How does a small helical protein hold on to a surface that is partly greasy and partly charged? The site in question mixes exposed prolines, methionines and branched hydrocarbon side chains with amides, acids and bases. A binder has to cover the nonpolar parts without stranding the polar ones. Our target is the phosphoribosylformylglycinamidine synthase subunit PurS from a candidate division WOR-3 bacterium. All structures and binding effects here are predictions, and they may be mistaken.

The target sequence is MPDFRVSVIVRMREDLPEPQGMALEKVLKRLGYDKIREIRVGKVIEFNASGESKEEVKKVVENLAKSIFSNPVIEDFEIRIEEQ

The starting minibinder is SEEEELAKMVEKYLEILKKNYPDYDPDIEKTAKKIIKVFKEAEKAEGDPKKRKELKKKIKKLFEELIKLLKKQGKNPDYDEFIQNFKAMMLLLD

Predicted structure:
């Protein structure tokens, strides 16, 4: 059965301020890195998944990303899948 | 100002919470609105460092209260991401 490497990239919605990135930006400005702006922090969930096809794995992962890996009320996600 | 930006951030997150979780505990909105009000008071106290320090302490306690209210709901609804963002907002007070 084919094996796939999956990365689910989760970010705050672009229309929402992201306060953890703002806190990092404040620290960097204090340290003199004032040419770095608009920092946003997100998360990446990576795993292996087995399935008969890339399309089958993608459907399962999309459902998990919507329900478990992210909160679609305030987050967006992007899925990357590579066959191994 | 930082206080105005933080107040707008809380307001934006409250609006999204209310829209998507219509059964929210009214105390969540009440506490969030207090946070917004005290941020606006802190903005008007620019030039009075003692007063701003007192108001920031009050805001921090109100954020802690808000987080407790959100946690009390457990996973029904699941407010985990809102909690994390409100915690991150508290870091901006320091």
């Amino acid at each position: 059965m084919p094996d796939f490497r999956v990365s689910v990239i989760v970010r705050m919605r672009e229309d929402l301020p992201e306060p953890q990135g703002m806190a990092l930006e404040k620290v960097l400005k204090r340290l003199g890195y004032d040419k770095i702006r608009e920092i946003r922090v997100g998360k990446v969930i990576e795993f292996n998944a087995s399935g008969e096809s890339k399309e089958e794995v993608k459907k399962v992962v999309e459902n998990l990303a919507k329900s478990i890996f992210s909160n679609p009320v305030i987050e967006d996600f992007e899925i990357r899948i590579e066959e191994q | 100002s930082e206080e105005e930006e933080l107040a707008k951030m809380v307001e934006k997150y409250l609006e999204i919470l209310k829209k998507n979780y219509p059964d929210y505990d009214p105390d969540i909105e009440k506490t969030a609105k207090k946070i917004i009000k005290v941020f606006k008071e802190a903005e008007k106290a620019e030039g009075d460092p003692k007063k701003r320090k007192e108001l920031k302490k009050k805001i921090k306690k109100l954020f802690e209260e808000l987080i407790k209210l959100l946690k009390k709901q457990g996973k029904n609804p699941d407010y985990d991401e809102f909690i994390q963002n409100f915690k991150a907002m508290m870091l901006l007070l320091d």

The binder mainly presents its first and fourth helices. From the first, Met9, Lys12, Tyr13 and Ile16 lie along the target's stretch from Leu16 to Met22, while Glu2 pairs with the target's Lys26. The fourth runs from the target's Val73 and Ile74, past its Pro19, to its Ala23. Every swap is in the binder, and the contact partners named belong to the target.

We begin with Asn85→Ser, in the fourth helix, where the asparagine rests against the target's Met12 and Pro19. Predicted affinity decreases sharply. The variant cannot be placed reliably on the target, which suggests that the starting interface has little tolerance for a shorter side chain here.

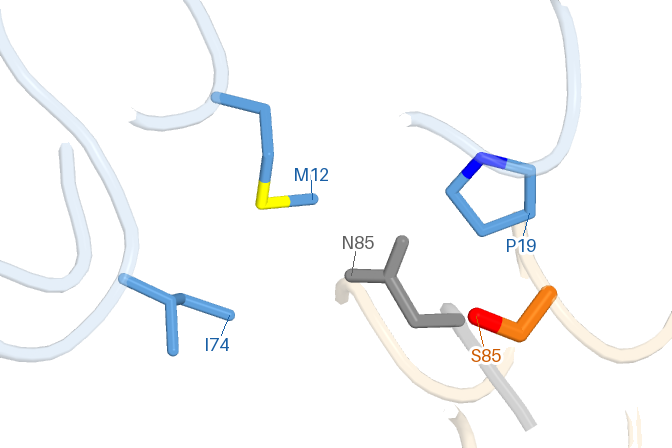
Asn85→Ser beside the target's Met12, Pro19 and Ile74, with the old side chain gray, the new one orange and target residues blue. Throughout, dashed lines are the polar contacts of just the one model drawn; the text goes by what most predictions agree on, which may be fewer bonds.

Next is Tyr13→Trp + Asn85→Met + Asp94→Asn. Tyr13 touches the target's Met12 and Pro17 and hydrogen-bonds to the Pro17 backbone, Asn85 meets Met12 and Pro19, and the terminal Asp94 grazes Lys26. This variant comes out far behind in the prediction, with no dependable binding geometry. Two larger side chains may crowd the area around the target's Met12, but we cannot single out one swap.

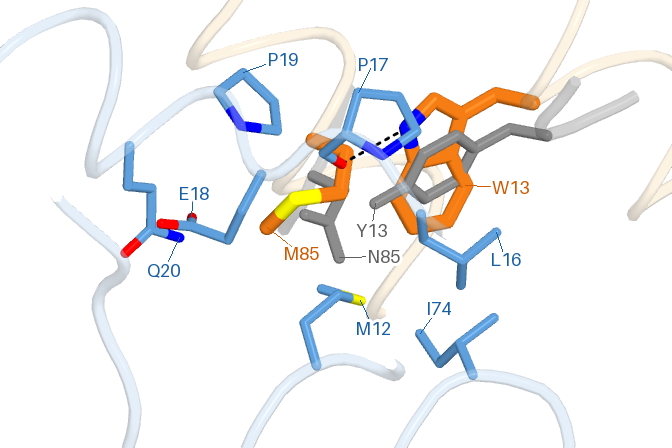
Tyr13→Trp and Asn85→Met, with target residues including Met12, Pro17 and Pro19.

Asp78→Lys reverses a charge in the loop before the fourth helix, where the aspartate only brushes the target's Asn71. The modelled interface improves, and this becomes the current lead. The backbone of Lys78 now hydrogen-bonds to Asn71, and the binder's Glu81 bonds to it too, although its Tyr21 loses touch with Val73. Since the bond at 78 uses the backbone, the lysine probably helps indirectly, perhaps by settling the loop.

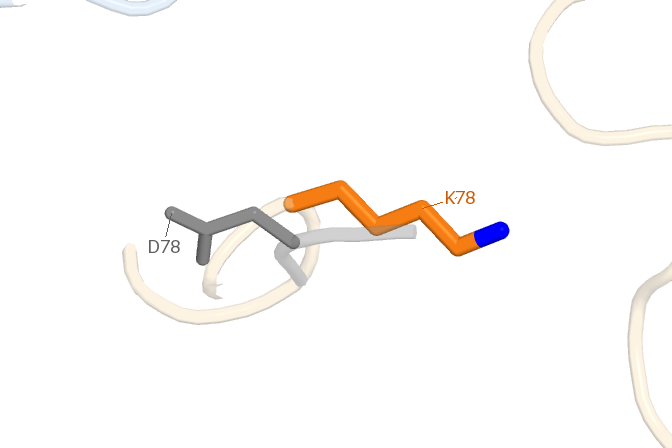
Asp78→Lys, with no target residue near enough to draw.

Now consider Lys12→Leu + Pro77→Lys + Ala88→Gly. Lys12 lies against the target's Leu16 and bonds to the backbone of Asp15, Pro77 has no lasting partner, and Ala88 touches Pro19 and Gln20. The combination outperforms the current lead in silico, so all three swaps carry forward. Leu12 covers both Leu16 and Pro17, Lys77 stays unengaged, and Gly88 only skims the surface. Elsewhere, the binder's Glu81 gains a salt bridge to Lys43 and its Met9 leaves Pro19. A better nonpolar match or a closer approach of the helix could explain the gain, though neither is isolated.

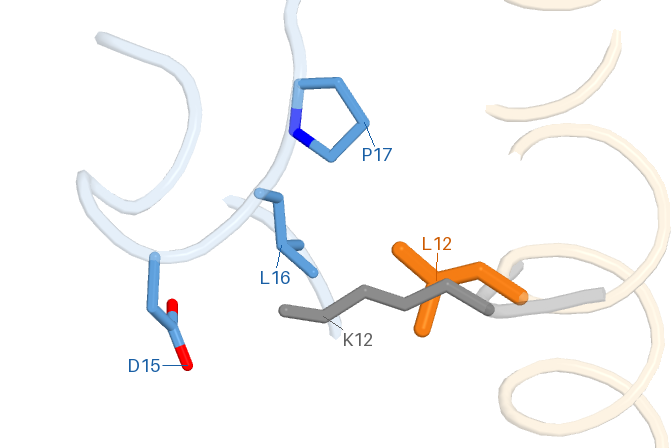
Lys12→Leu beside the target's Asp15, Leu16 and Pro17.

Glu81→Pro replaces a busy residue. The glutamate has that bridge to the target's Lys43 and the bond to Asn71, and it touches Asn71, Ile74 and the like-charged Glu75. Predicted affinity is essentially unchanged, and the swap is set aside. Proline still touches those three residues, while the binder's Leu12 slips off Leu16. Losing the polar bonds may be offset by removing the repulsion.

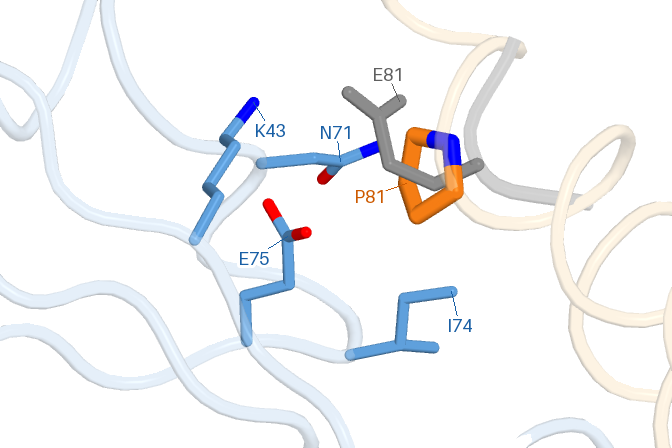
Glu81→Pro among the target's Lys43, Asn71, Ile74 and Glu75.

With Ile16→Trp, we change a first-helix residue that sits against the target's Leu16. The swap is computed to be strongly unfavorable. No trustworthy complex emerges, plausibly because the indole is too large for the space isoleucine fills.

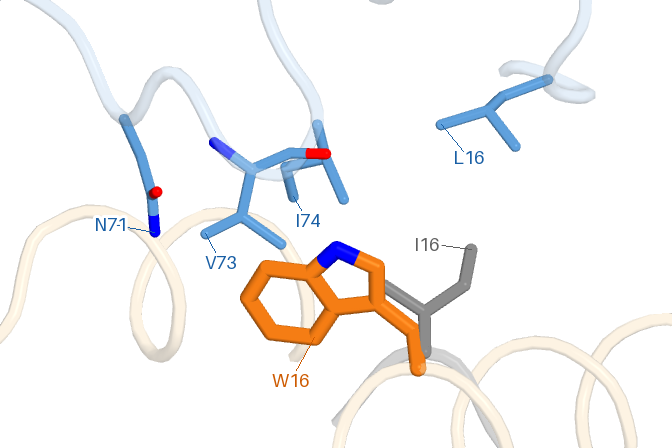
Ile16→Trp laid onto the earlier design's pose, with the target's Leu16, Asn71, Val73 and Ile74.

The next variant is Glu81→Pro + Gln84→Arg + Leu92→Met. Glu81 has the partners just described, Gln84 hardly reaches the target's Gln20, and Leu92 touches Pro19, Met22 and Ala23 while its backbone bonds to Lys26. It comes out ahead in the prediction and becomes the current lead. Pro81 behaves as before, and the binder's Leu12 again leaves Leu16. Arg84 forms a salt bridge with Glu75, despite lying near the positive Lys43, and Met92 keeps the leucine's contacts except Pro19. Proline alone was neutral, so the gain likely needs at least one of the other swaps. Offering Glu75 a positive neighbor in place of a negative one is an attractive explanation.

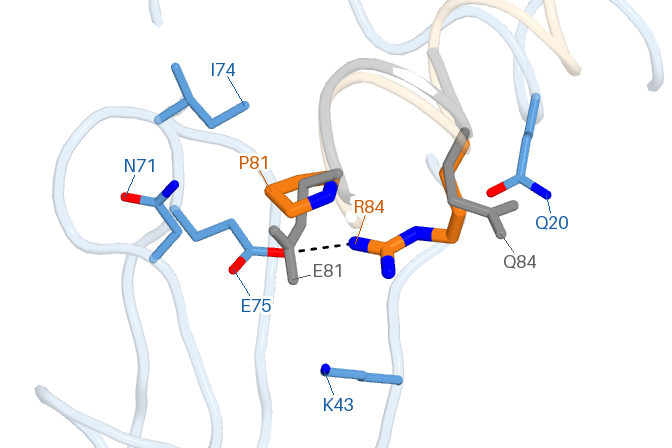
Glu81→Pro and Gln84→Arg, with target residues including Gln20, Lys43 and Glu75.

Leu12→Trp enlarges a side chain that now touches only the target's Pro17. It underperforms in silico. Tryptophan reaches both Leu16 and Pro17, but the binder's Ile16 loses its hold on Leu16, so the ring may simply displace a well-fitted neighbor.

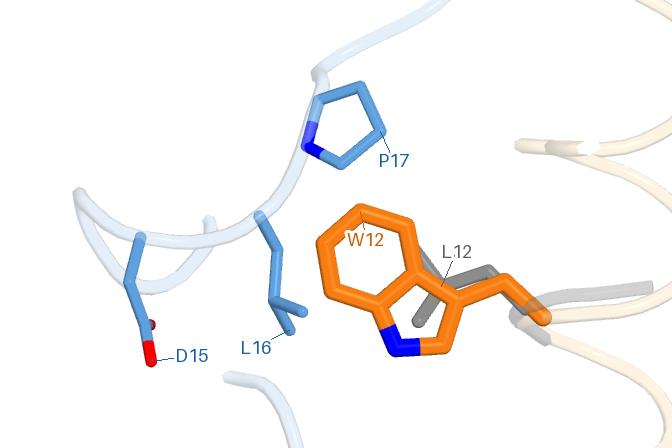
Leu12→Trp beside the target's Asp15, Leu16 and Pro17.

What about Pro81→Asn, where the proline lies against the target's Asn71, Ile74 and Glu75? The modelled interface deteriorates. Asparagine keeps Ile74 and hydrogen-bonds to Glu75, but the binder's Lys78 loses its bond to Asn71, and its Tyr13 loses nonpolar contact with Pro17 and Ile74. In this design, proline may hold the start of the helix in a shape that supports those other contacts.

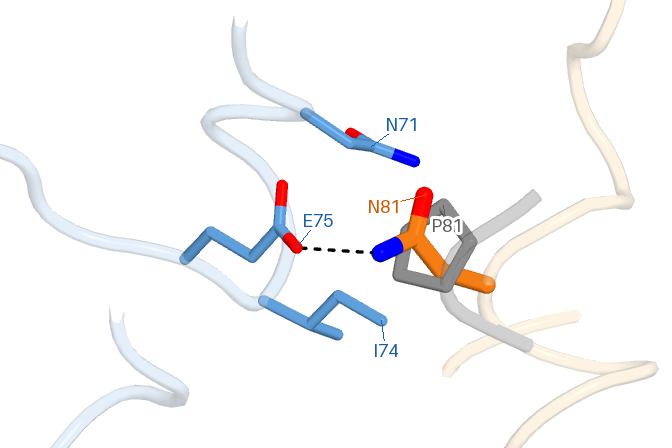
Pro81→Asn with the target's Asn71, Ile74 and Glu75.

Tyr24→Leu alters a binder loop residue with no persistent target contact. Predicted affinity increases, and the swap joins the current lead. Leucine does not engage the target either, and the binder's Tyr13 even gives up touching Ile74. The contacts do not explain this gain.

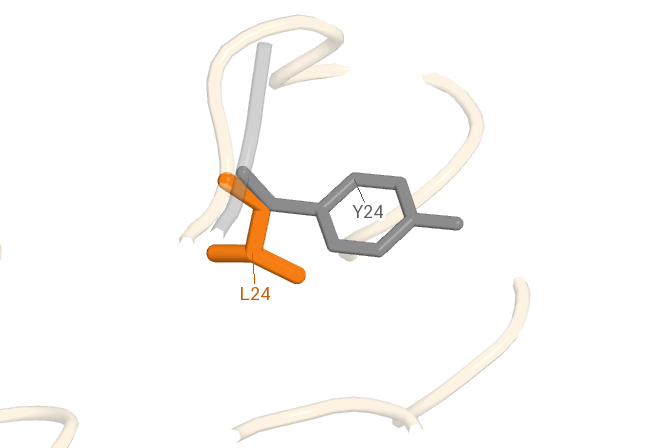
Tyr24→Leu, with no target residue within drawing distance.

Glu11→Lys flips a first-helix charge that has no regular partner on the target. The prediction is about level, and the swap is not kept. Lysine finds no partner either, which probably explains the indifference.

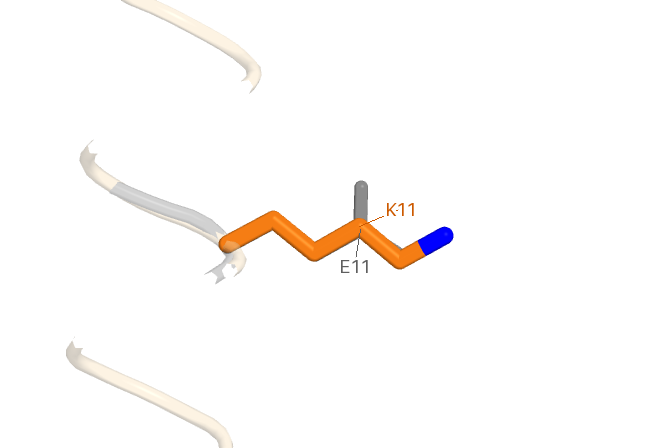
Glu11→Lys, shown without target residues because none is close.

Then we have Pro81→Tyr + Arg84→His + Gly88→Val, all in the fourth helix. Pro81 touches the target's Ile74 and Glu75. Arg84 bridges to Glu75 and by now also lies against Gln20 and hydrogen-bonds to it, while Gly88 skims Pro19, Gln20 and Ala23. This variant underperforms badly in silico, and its position on the target is uncertain. Added bulk at 81 or 88 could push the helix away, and histidine lacks arginine's reach and reliable charge, but these effects cannot be separated.

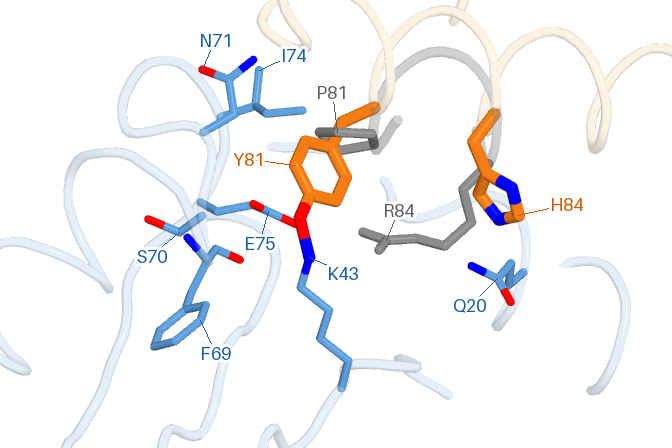
Pro81→Tyr and Arg84→His, with target residues including Gln20, Lys43, Ile74 and Glu75.

Glu43→Gly removes a side chain in the binder's second helix that has no stable contact with the target. The swap is computed to be roughly neutral and is left behind. Glycine also stays out of the interface, so little change is understandable.

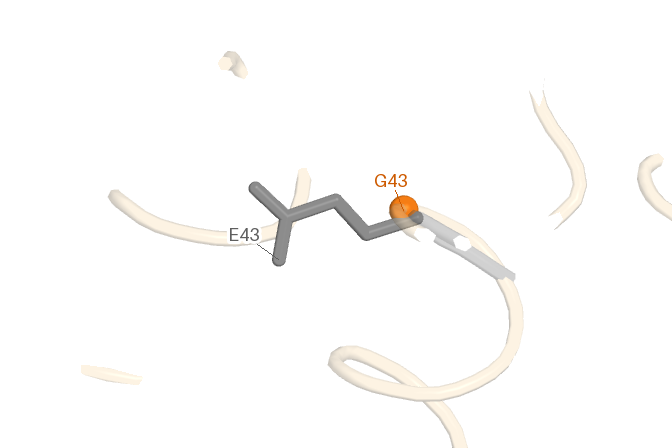
Glu43→Gly in the binder, with no target residue close enough to show.

In Glu2→Ser + Phe82→Leu + Arg84→Glu, the outgoing residues supply the salt bridge to the target's Lys26, a contact with Ile74, and the links to Gln20 and Glu75, respectively. The modelled interface deteriorates severely. Ser2 loses its partner, Leu82 still meets Ile74, and Glu84 scarcely reaches Gln20. Losing both salt bridges is a likely cause, although the missing aromatic ring may contribute.

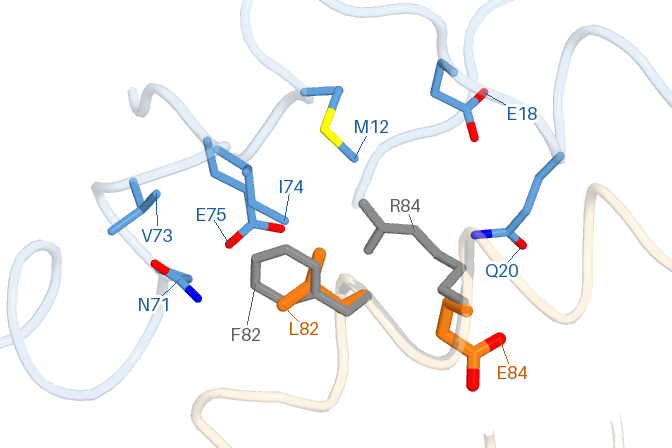
Arg84→Glu and Phe82→Leu, with target residues including Gln20, Val73, Ile74 and Glu75.

Glu46→Ala + Lys57→Glu + Asn85→Ser combines two positions that do not engage the target with the asparagine that touches its Met12 and Pro19. The variant comes out about even in the prediction and is not adopted. Ala46 and Glu57 make no lasting contacts, and Ser85 keeps Pro19 but loses Met12. Either serine is now tolerated, or the other swaps compensate for it.

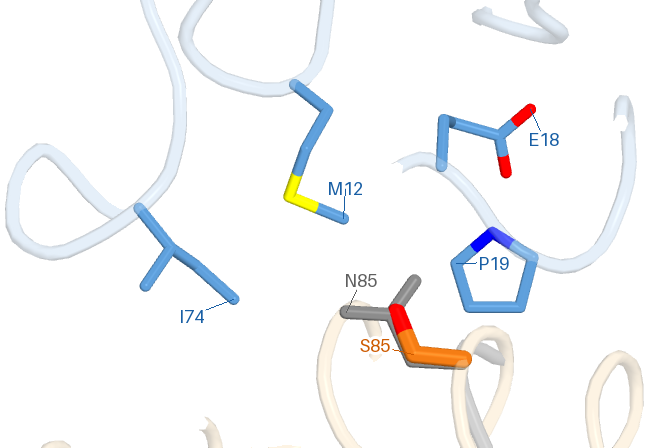
Asn85→Ser with the target's Met12, Glu18, Pro19 and Ile74.

Next comes Leu12→Ile + Asn20→Thr + Arg84→Ala. Leu12 touches the target's Pro17, Asn20 touches Val73, and Arg84 holds Gln20 and Glu75. Predicted affinity decreases. Ile12 and Thr20 keep their partners, while Ala84 loses both polar bonds and only brushes Gln20. That makes the arginine the natural suspect, though the two new β-branched residues could also strain the first helix.

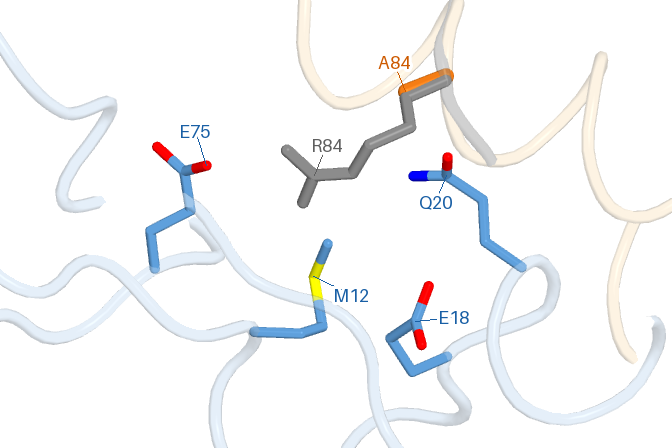
Arg84→Ala with the target's Met12, Glu18, Gln20 and Glu75.

Asn85→Ser now returns by itself, with the asparagine still against the target's Met12 and Pro19. The modelled interface holds steady, and the current lead stays. Serine retains only Pro19, and the binder's Tyr13 loses contact with Leu16. So a swap that was very costly in the starting design is neutral here, perhaps because the interface has gained enough support elsewhere to absorb it.

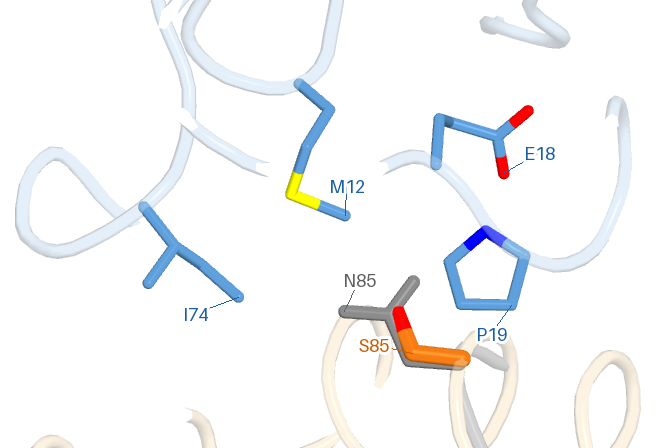
Asn85→Ser as a single swap, near the target's Met12, Pro19 and Ile74.

Glu64→Asp shortens an acid in the third helix that has no consistent target partner. It performs about equally in silico and is not retained. Aspartate is just as uninvolved, and the binder's Tyr13 regains Ile74 with no evident benefit.

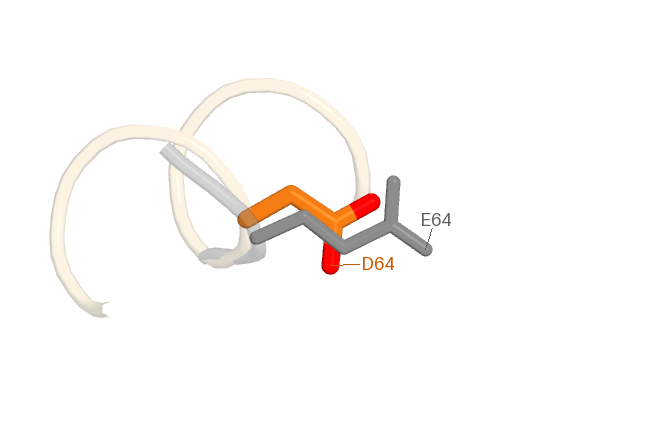
Glu64→Asp, with no target residue near enough to appear.

Phe82→Met exchanges the ring that rests on the target's Ile74 for a flexible chain. The swap is computed to be unfavorable. Methionine still touches Ile74, so the list of partners does not explain the loss. A rigid, broad ring may fill that space better.

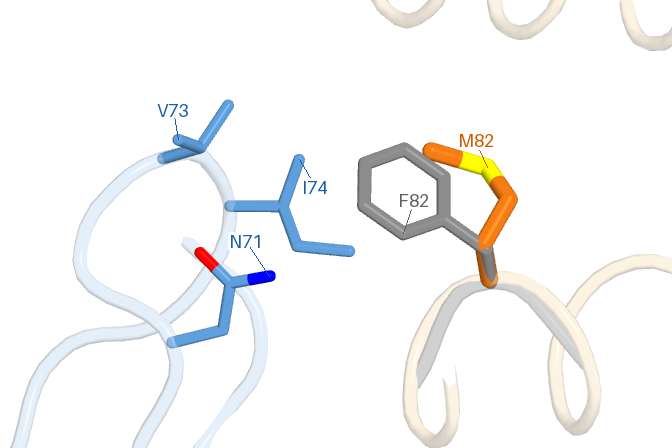
Phe82→Met with the target's Asn71, Val73 and Ile74.

The best design overall is therefore the one that emerged with Tyr24→Leu. It carries Lys12→Leu + Tyr24→Leu + Pro77→Lys + Asp78→Lys + Glu81→Pro + Gln84→Arg + Ala88→Gly + Leu92→Met. It comes out far ahead of the start in the prediction, and its interface is modelled with confidence.

Its sequence is SEEEELAKMVELYLEILKKNYPDLDPDIEKTAKKIIKVFKEAEKAEGDPKKRKELKKKIKKLFEELIKLLKKQGKNKKYDPFIRNFKGMMLMLD

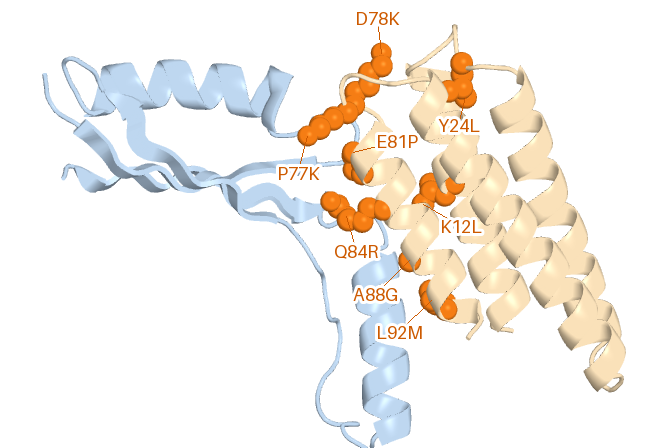
The whole final complex, with the target pale blue, the binder pale orange and side chains that differ from the start as orange spheres.

So what does this target want? The predictions favor snug, moderately sized nonpolar side chains over its Leu16, Pro17, Pro19 and Met22, supplied by the binder's Met9, Leu12, Ile16, Met89 and Met92. They favor keeping Tyr13, which bonds to the Pro17 backbone, and phenylalanine at 82 against the target's Ile74, with proline preferred to asparagine at 81. Around that core, the favored design offers polar partners: Tyr21 and the backbone of Lys78 for the target's Asn71, Glu2 for its Lys26, and Arg84 for its Gln20 and Glu75. The support for Glu2, Arg84 and Tyr13 comes only from combined swaps, as does that for a tiny residue at 88.

The predictions argue against tryptophan at binder positions 12 and 16, against combinations that add bulk along the fourth helix, and against giving up the salt bridges. At 85 they make asparagine the safer choice, since serine is tolerated only in the improved design.